Nanobody variants against an Eimeriorina ubiquitin-like domain-containing protein

The target was a ubiquitin-like domain-containing protein from Eimeriorina.

Target sequence, possibly a single domain of the protein: MATDSSSGLSLPPKNGELREKEDAALQGDDLRLTVTLADREPVQIEVKSSTEVGYVKLLLAERLGVEAWRLRLFYHNDGKEVTLIDPMSLCDFKGIRPPTAELQAQVL

Starting nanobody, numbered sequentially and not by an antibody scheme: QLQLVESGGGLVQAGGSMRLSCAASGTILYYEVGWHRQAPGKQRELVAKIGTTAPTYDDSVKGRFTISRDNTKNTVYLQMNSLKVEDTAVYYCAAFYMLSWEPPYWGQGTQVTVSS

Co-folded model of the target and the binder:
Amino acid sequence: MATDSSSGLSLPPKNGELREKEDAALQGDDLRLTVTLADREPVQIEVKSSTEVGYVKLLLAERLGVEAWRLRLFYHNDGKEVTLIDPMSLCDFKGIRPPTAELQAQVL
Amino acid sequence: QLQLVESGGGLVQAGGSMRLSCAASGTILYYEVGWHRQAPGKQRELVAKIGTTAPTYDDSVKGRFTISRDNTKNTVYLQMNSLKVEDTAVYYCAAFYMLSWEPPYWGQGTQVTVSS
Repeated sequence: MATDSSSGLSLPPKNGELREKEDAALQGDDLRLTVTLADREPVQIEVKSSTEVGYVKLLLAERLGVEAWRLRLFYHNDGKEVTLIDPMSLCDFKGIRPPTAELQAQVL
Repeated sequence: QLQLVESGGGLVQAGGSMRLSCAASGTILYYEVGWHRQAPGKQRELVAKIGTTAPTYDDSVKGRFTISRDNTKNTVYLQMNSLKVEDTAVYYCAAFYMLSWEPPYWGQGTQVTVSS
């Protein structure tokens, strides 16, 4: 995820153990995904809003027993279908925000 | 390209324990990582692998070996307990990308010798 600082342009100096606290703060907020598939029960996935789509596919694939590269994740925003792209973070998509979001998945 | 370096091998008595490490040159977040072994005159065989969260073990090592991953250190471990002479082999780490079709990456191997 590209860093977007709306509060300013200054970055904190890096210090060893303090950097670990700052890295944790950049992980985003808890987000529960409900992923709907055509032919099975919805899957619940607990992630962070900063989680990359590719990692969501890995988690989902593990539960479904399919290869992750066969999964297409998408959702509807303002009546338009939007496909989630592996390198993007969840929070990069309009309407995908904590505490919950609904996605759809297709096995290709 | 991802490079893998195995370490932790050596000589150990039967019944003993040993931990192998597989250090990667970059992120392993999107990789299934596994340990394979090859004894002299035998074909290379899967020992254990770990996907995003779930491990899989060959039946010959279940209950004795444990695979784990630390994505922050880009490292995968194989804890080997209750070692048998039959576990003697060169152990190789392999990483398979999970988001698309790619040839796997292999390490150079580390020798494990179990003496009676």

Nothing was measured in the laboratory, and all structures and effects on binding are a model's predictions.

The first candidate changed leucine 99 to tyrosine in the binder's CDR3, and predicted affinity fell. Leu99 had rested against Gly54 and Leu58 on a target helix, whereas the tyrosine variant could not be placed reliably. Glycine leaves a shallow patch on a helix surface, which may suit a branched aliphatic side chain better than a long aromatic one.

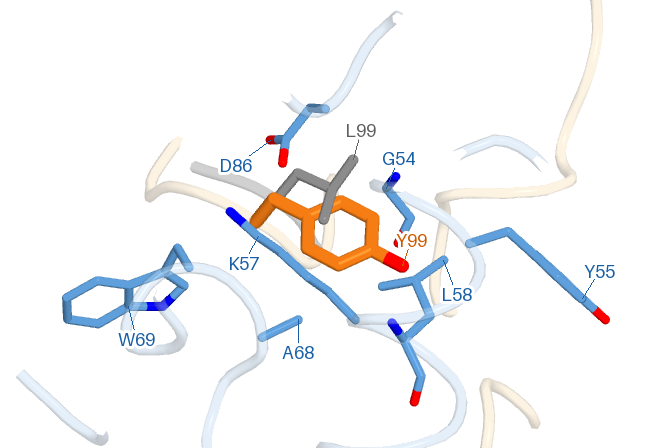
Leucine 99 to tyrosine, overlaid on the baseline pose, with the old side chain gray, the new one orange, and target residues including Gly54 and Leu58 blue. The close-ups each come from a single predicted structure, whose polar contacts are dashed; the text counts only contacts that most of the models share.

Mutating tyrosine 30 to glutamine in CDR1 was predicted to be harmful. Tyr30 had hydrogen-bonded to target Glu52 while lying against Gly54, Tyr55 and Leu58, and no dependable pose emerged without it. Glutamine can donate a hydrogen bond too, so the ring's broad packing surface was probably the harder thing to replace.

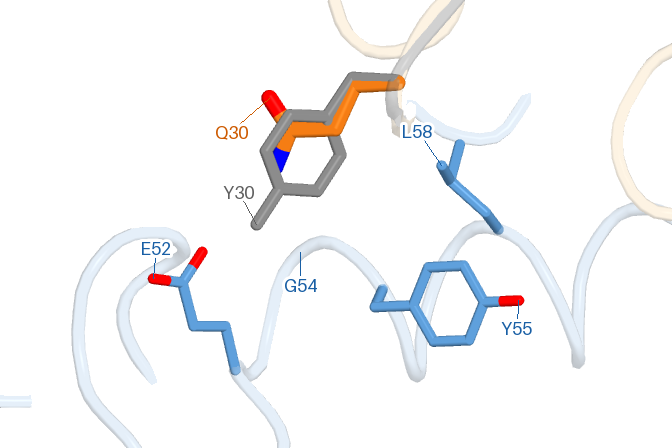
Tyrosine 30 to glutamine, overlaid on the baseline pose near target Glu52, Gly54, Tyr55 and Leu58.

A candidate changing threonine 52 to leucine in CDR2 was predicted to bind better and became the baseline. Like the threonine, Leu52 touched target Tyr55, Leu58 and Leu59 and made a backbone hydrogen bond to Glu62. A larger, wholly nonpolar side chain plausibly filled this hydrophobic patch more completely. Elsewhere, binder Met98 gained a hydrogen bond between its backbone and that of target Trp69.

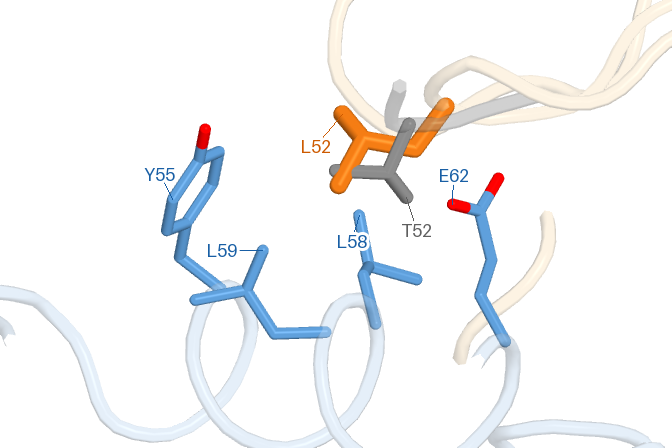
Threonine 52 to leucine, with target Tyr55, Leu58, Leu59 and Glu62.

In CDR3, methionine 98 to glutamine lowered predicted affinity. Gln98 kept both the contact with target Leu58 and the backbone bond to Trp69, but binder Ala54 lost its backbone bond to target Glu62. That loss may have contributed, as may the cost of setting a polar amide against a leucine.

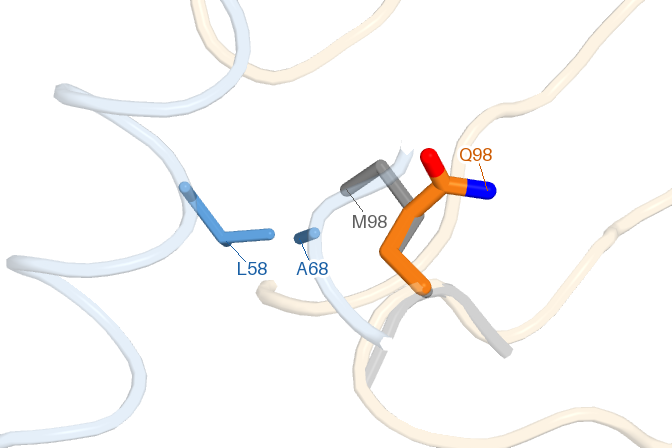
Methionine 98 to glutamine, with target Leu58 and Ala68.

The next candidate combined leucine 29 to tyrosine in CDR1 with threonine 53 to arginine in CDR2, and predicted affinity fell sharply. Leu29 had leaned on target Tyr55, and Thr53 had hydrogen-bonded to target Glu62 through backbone and side chain. Although arginine can pair with glutamate, the model found no convincing arrangement for this variant. The damage could not be assigned to either mutation alone.

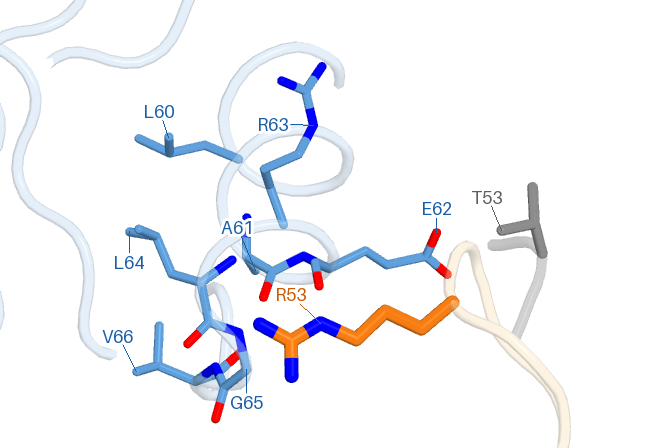
Threonine 53 to arginine, overlaid on the baseline pose near target Glu62 and its neighbors.

With methionine 98 to phenylalanine, the nanobody was predicted to bind far worse. Met98 had met target Leu58 and bonded to the backbone of Trp69, but the variant's position on the target was uncertain. Phenylalanine is hydrophobic too, which suggests a problem of shape: a rigid ring may not fit where a flexible chain did.

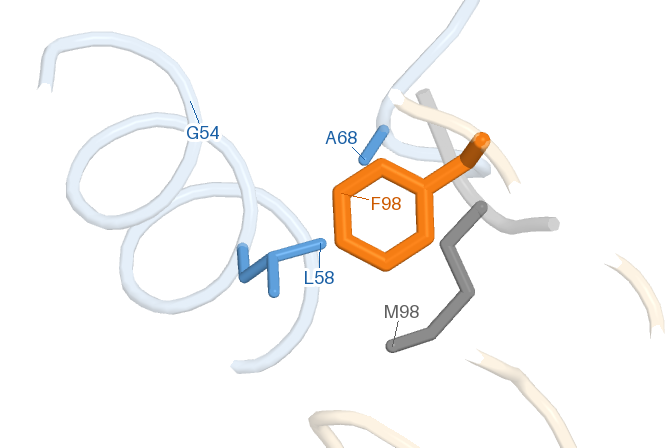
Methionine 98 to phenylalanine, overlaid on the baseline pose near target Gly54, Leu58 and Ala68.

Changing the binder's threonine 53 to glycine was predicted to be very harmful. It removed the hydroxyl that had bonded to target Glu62, and no trustworthy pose remained. Glycine could in principle keep the backbone bond, but its flexibility may have loosened the stretch of CDR2 that held the glutamate.

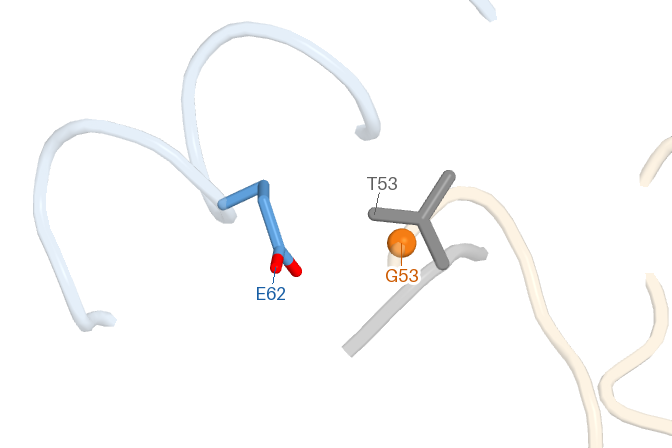
Threonine 53 to glycine, with target Glu62.

At the neighboring CDR2 position, alanine 54 to leucine caused a large fall in predicted affinity. Ala54 had made a backbone hydrogen bond to target Glu62, and the leucine variant could not be positioned with confidence. Since leucine can offer the same backbone bond, the contacts did not explain the loss.

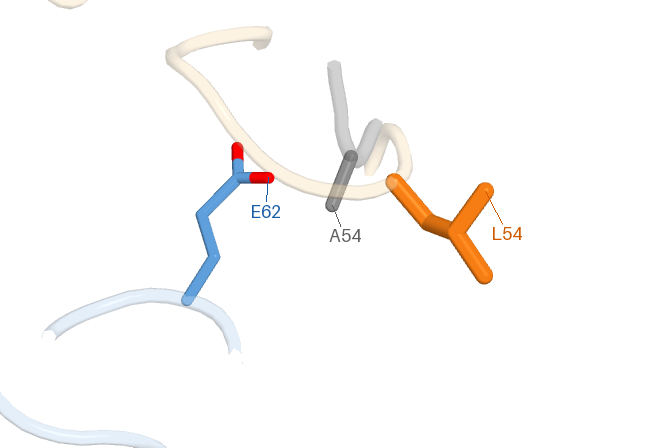
Alanine 54 to leucine, overlaid on the baseline pose near target Glu62.

Glycine 51 to alanine, also in CDR2, raised predicted affinity and joined Leu52 in the baseline. Both residues only grazed target Glu62, and binder Leu52 lost its backbone bond to that glutamate, so the contacts offered no reason for the gain. One possibility is that alanine steadied the loop by restricting its backbone.

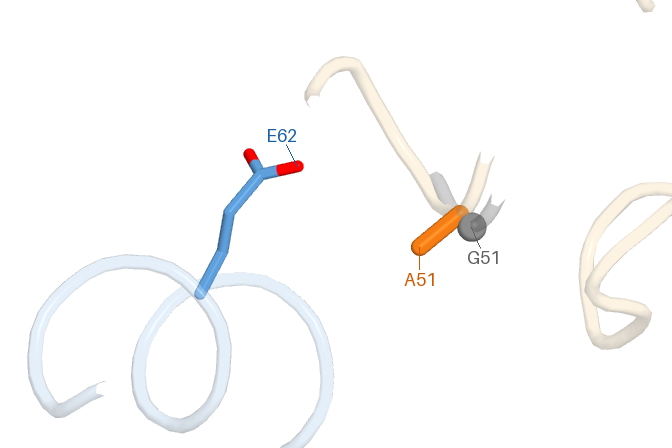
Glycine 51 to alanine, with target Glu62.

The candidate carrying methionine 98 to leucine was predicted to bind worse. In this baseline Met98 simply lay against target Leu58. Leu98 kept that contact and restored the backbone bond to target Trp69, while binder Leu99 reached target Asp86, so added contacts did not ensure a better prediction. Together with the glutamine and phenylalanine results, this suggested a preference for a slender, unbranched, nonpolar side chain.

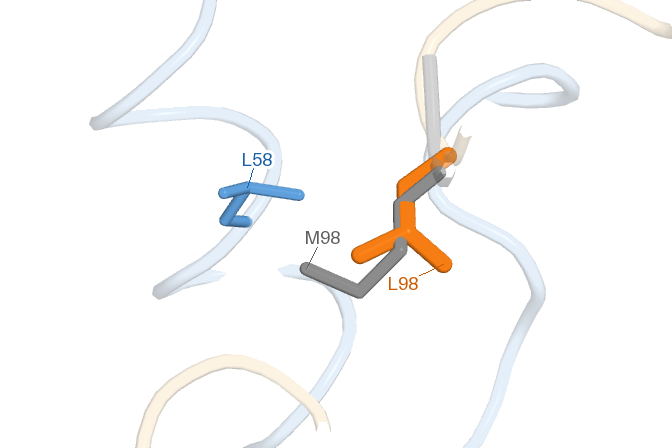
Methionine 98 to leucine, with target Leu58.

In CDR1, tyrosine 30 to glutamate sent predicted affinity steeply down. The ring that had covered target Gly54, Tyr55 and Leu58 was gone, and the model settled on no reliable complex. The mutation also replaced a hydrogen-bond donor to target Glu52 with a negative charge, which probably added repulsion to the lost packing.

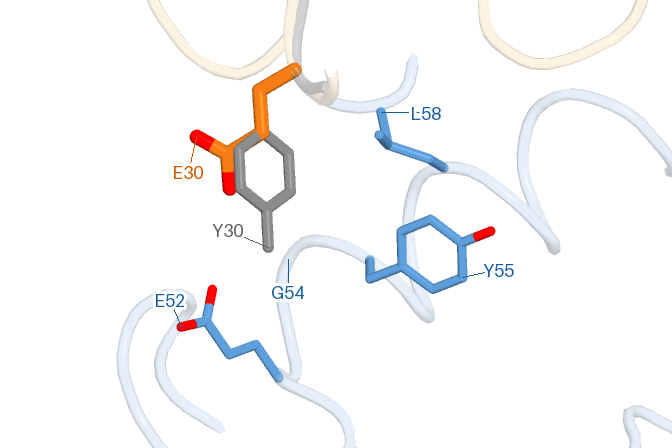
Tyrosine 30 to glutamate, overlaid on the baseline pose near target Glu52, Gly54, Tyr55 and Leu58.

Another candidate paired alanine 54 to leucine in CDR2 with tryptophan 101 to proline in CDR3. It was predicted to bind better, and both mutations entered the baseline. Leu54 kept the alanine's packing and backbone bond with target Glu62, and binder Leu52 regained its own bond to that residue. Trp101 had touched target Trp69 in the starting design but by now had no stable contact, whereas Pro101 sat against it.

Proline's compact ring often packs well on aromatic side chains, but this mutation was never tested alone and could not be given the credit. Leu54 by itself had been predicted to be very harmful before Ala51 arrived, so its effect apparently depended on the binder's position 51, position 101 or both.

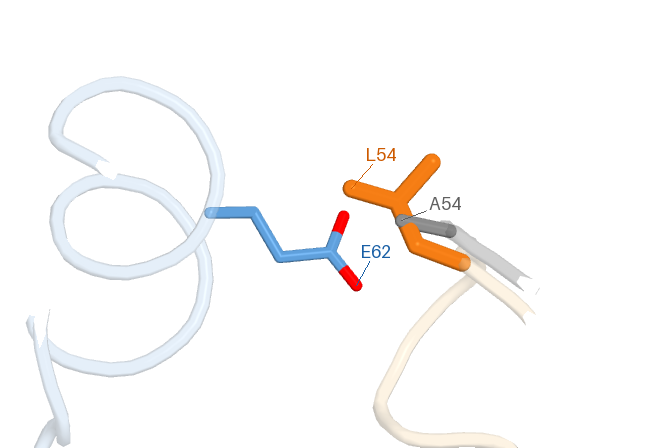
Alanine 54 to leucine, with target Glu62.

Mutating the binder's proline 101 to tyrosine was predicted to be harmful. The proline's contact with target Trp69 disappeared, and Tyr101 found no lasting partner. This echoed the unsteady contact of tryptophan and suggested that a large aromatic side chain was hard to seat here.

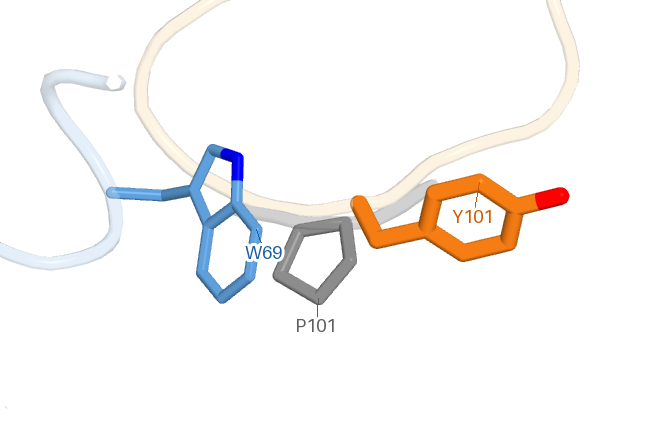
Proline 101 to tyrosine, with target Trp69.

With alanine 51 to proline in CDR2, predicted affinity dropped greatly. Ala51 had only brushed target Glu62, and Pro51 made no consistent contact. So faint a touch was unlikely to account for the drop. More probably, proline's constrained backbone and missing amide hydrogen distorted the start of the loop.

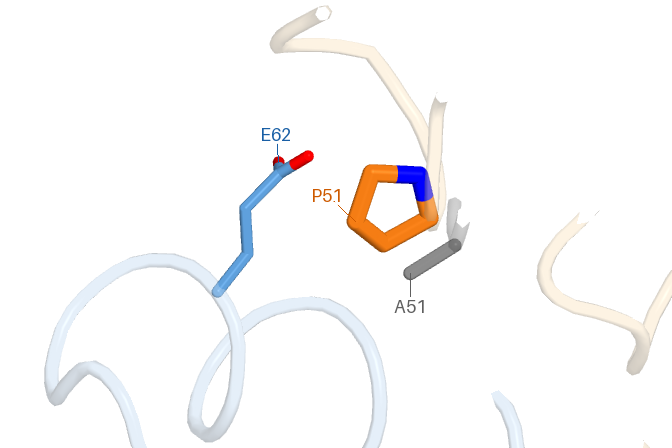
Alanine 51 to proline, with target Glu62.

Leucine 29 to valine in CDR1 was predicted to be helpful and was carried into the baseline. Val29 rested against target Tyr55 just as the leucine had, leaving the gain unexplained by contacts. The shorter, beta-branched side chain may have made the same contact while giving up less freedom of movement.

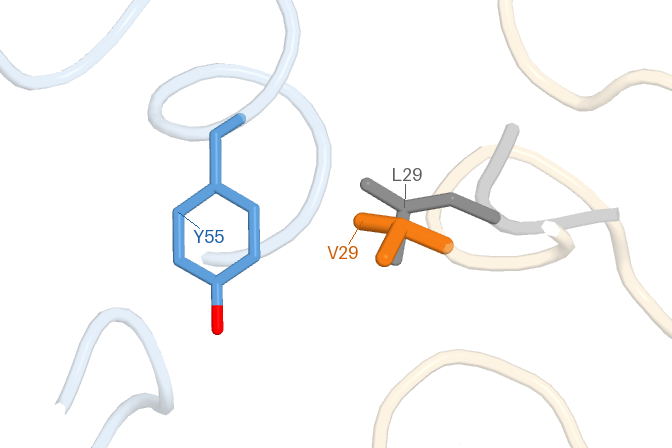
Leucine 29 to valine, with target Tyr55.

Tyrosine 30 to glutamine was tried again on this baseline, and the nanobody was predicted to bind worse. This time the variant could be placed, which showed what was lost. Gln30 still reached target Leu58 but gave up the hydrogen bond to Glu52 and the packing on Gly54 and Tyr55. The tyrosine appeared to supply both reach and surface that glutamine could not match.

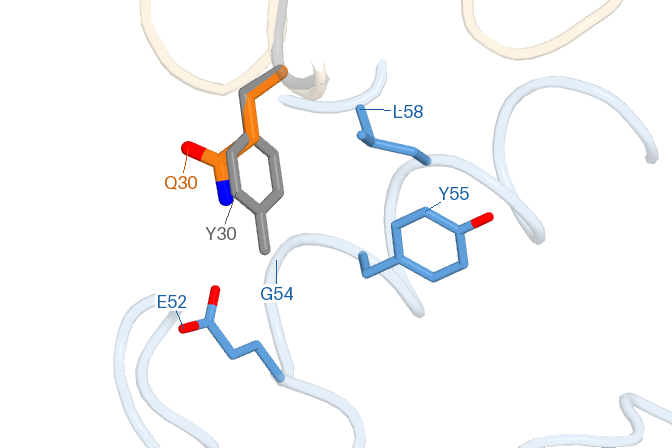
Tyrosine 30 to glutamine, with target Glu52, Gly54, Tyr55 and Leu58.

Changing proline 101 to glutamine in CDR3 was predicted to be harmless but brought no clear gain, so the baseline kept proline. Gln101 lay against target Trp69 as Pro101 had. The position therefore seemed not to require proline's rigidity, provided the side chain could maintain that contact.

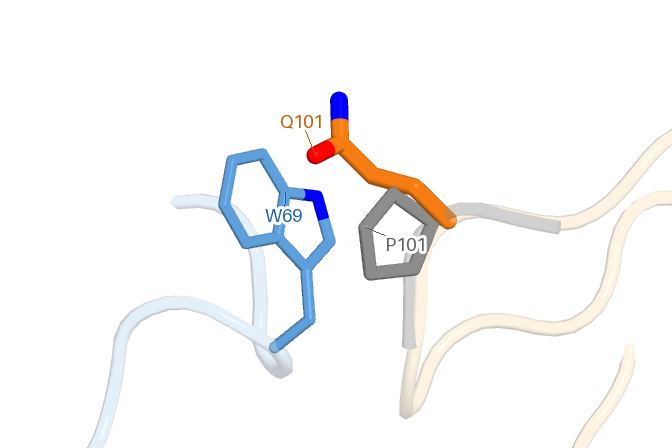
Proline 101 to glutamine, with target Trp69.

A candidate joining tyrosine 30 to asparagine in CDR1 with leucine 99 to serine in CDR3 was predicted to bind much worse. Both original residues had covered target Gly54 and Leu58, with Tyr30 also engaging target Glu52 and Tyr55, and Leu99 touching target Asp86. The variant had no credible pose. Small polar side chains probably stripped away central packing, though the share of each mutation was unknown.

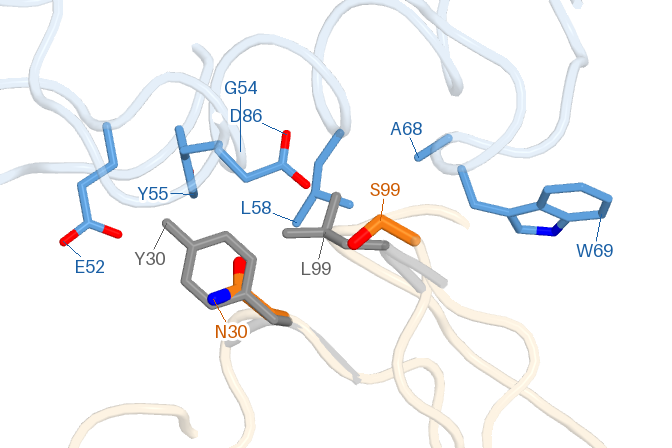
Tyrosine 30 to asparagine and leucine 99 to serine, overlaid on the baseline pose near target Glu52, Gly54, Tyr55, Leu58 and Asp86.

The best design overall carried leucine 29 to valine, glycine 51 to alanine, threonine 52 to leucine, alanine 54 to leucine and tryptophan 101 to proline. It was predicted to bind far better than the starting nanobody, and its interface was modeled with confidence.

Its sequence was: QLQLVESGGGLVQAGGSMRLSCAASGTIVYYEVGWHRQAPGKQRELVAKIALTLPTYDDSVKGRFTISRDNTKNTVYLQMNSLKVEDTAVYYCAAFYMLSPEPPYWGQGTQVTVSS

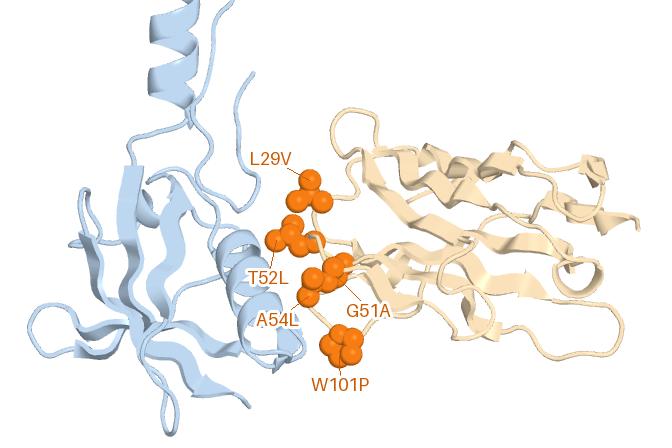
The whole final complex, with the target pale blue, the binder pale orange and the side chains that differ from the start as orange spheres.

The predictions favored a binder that covered the target's helical face at Gly54, Tyr55, Leu58 and Leu59 with closely fitting, largely nonpolar side chains. On the binder, that meant valine at 29, leucine at 52 and 99, flexible methionine at 98, and tyrosine at 30, whose hydroxyl also reached target Glu52. They favored holding target Glu62 with the backbone of binder residues 52 to 54 and the hydroxyl of Thr53, with alanine just before them at 51. At binder position 101, proline and glutamine served about equally against target Trp69.

The predictions disfavored replacing binder Tyr30 with smaller polar or acidic residues, putting glutamine, leucine or phenylalanine at 98, and placing tyrosine at 99 or 101. They also went strongly against proline at 51 and glycine at 53. Leucine at binder position 54 was favored only in the company of other mutations, so it should be rechecked whenever it is moved to a different background.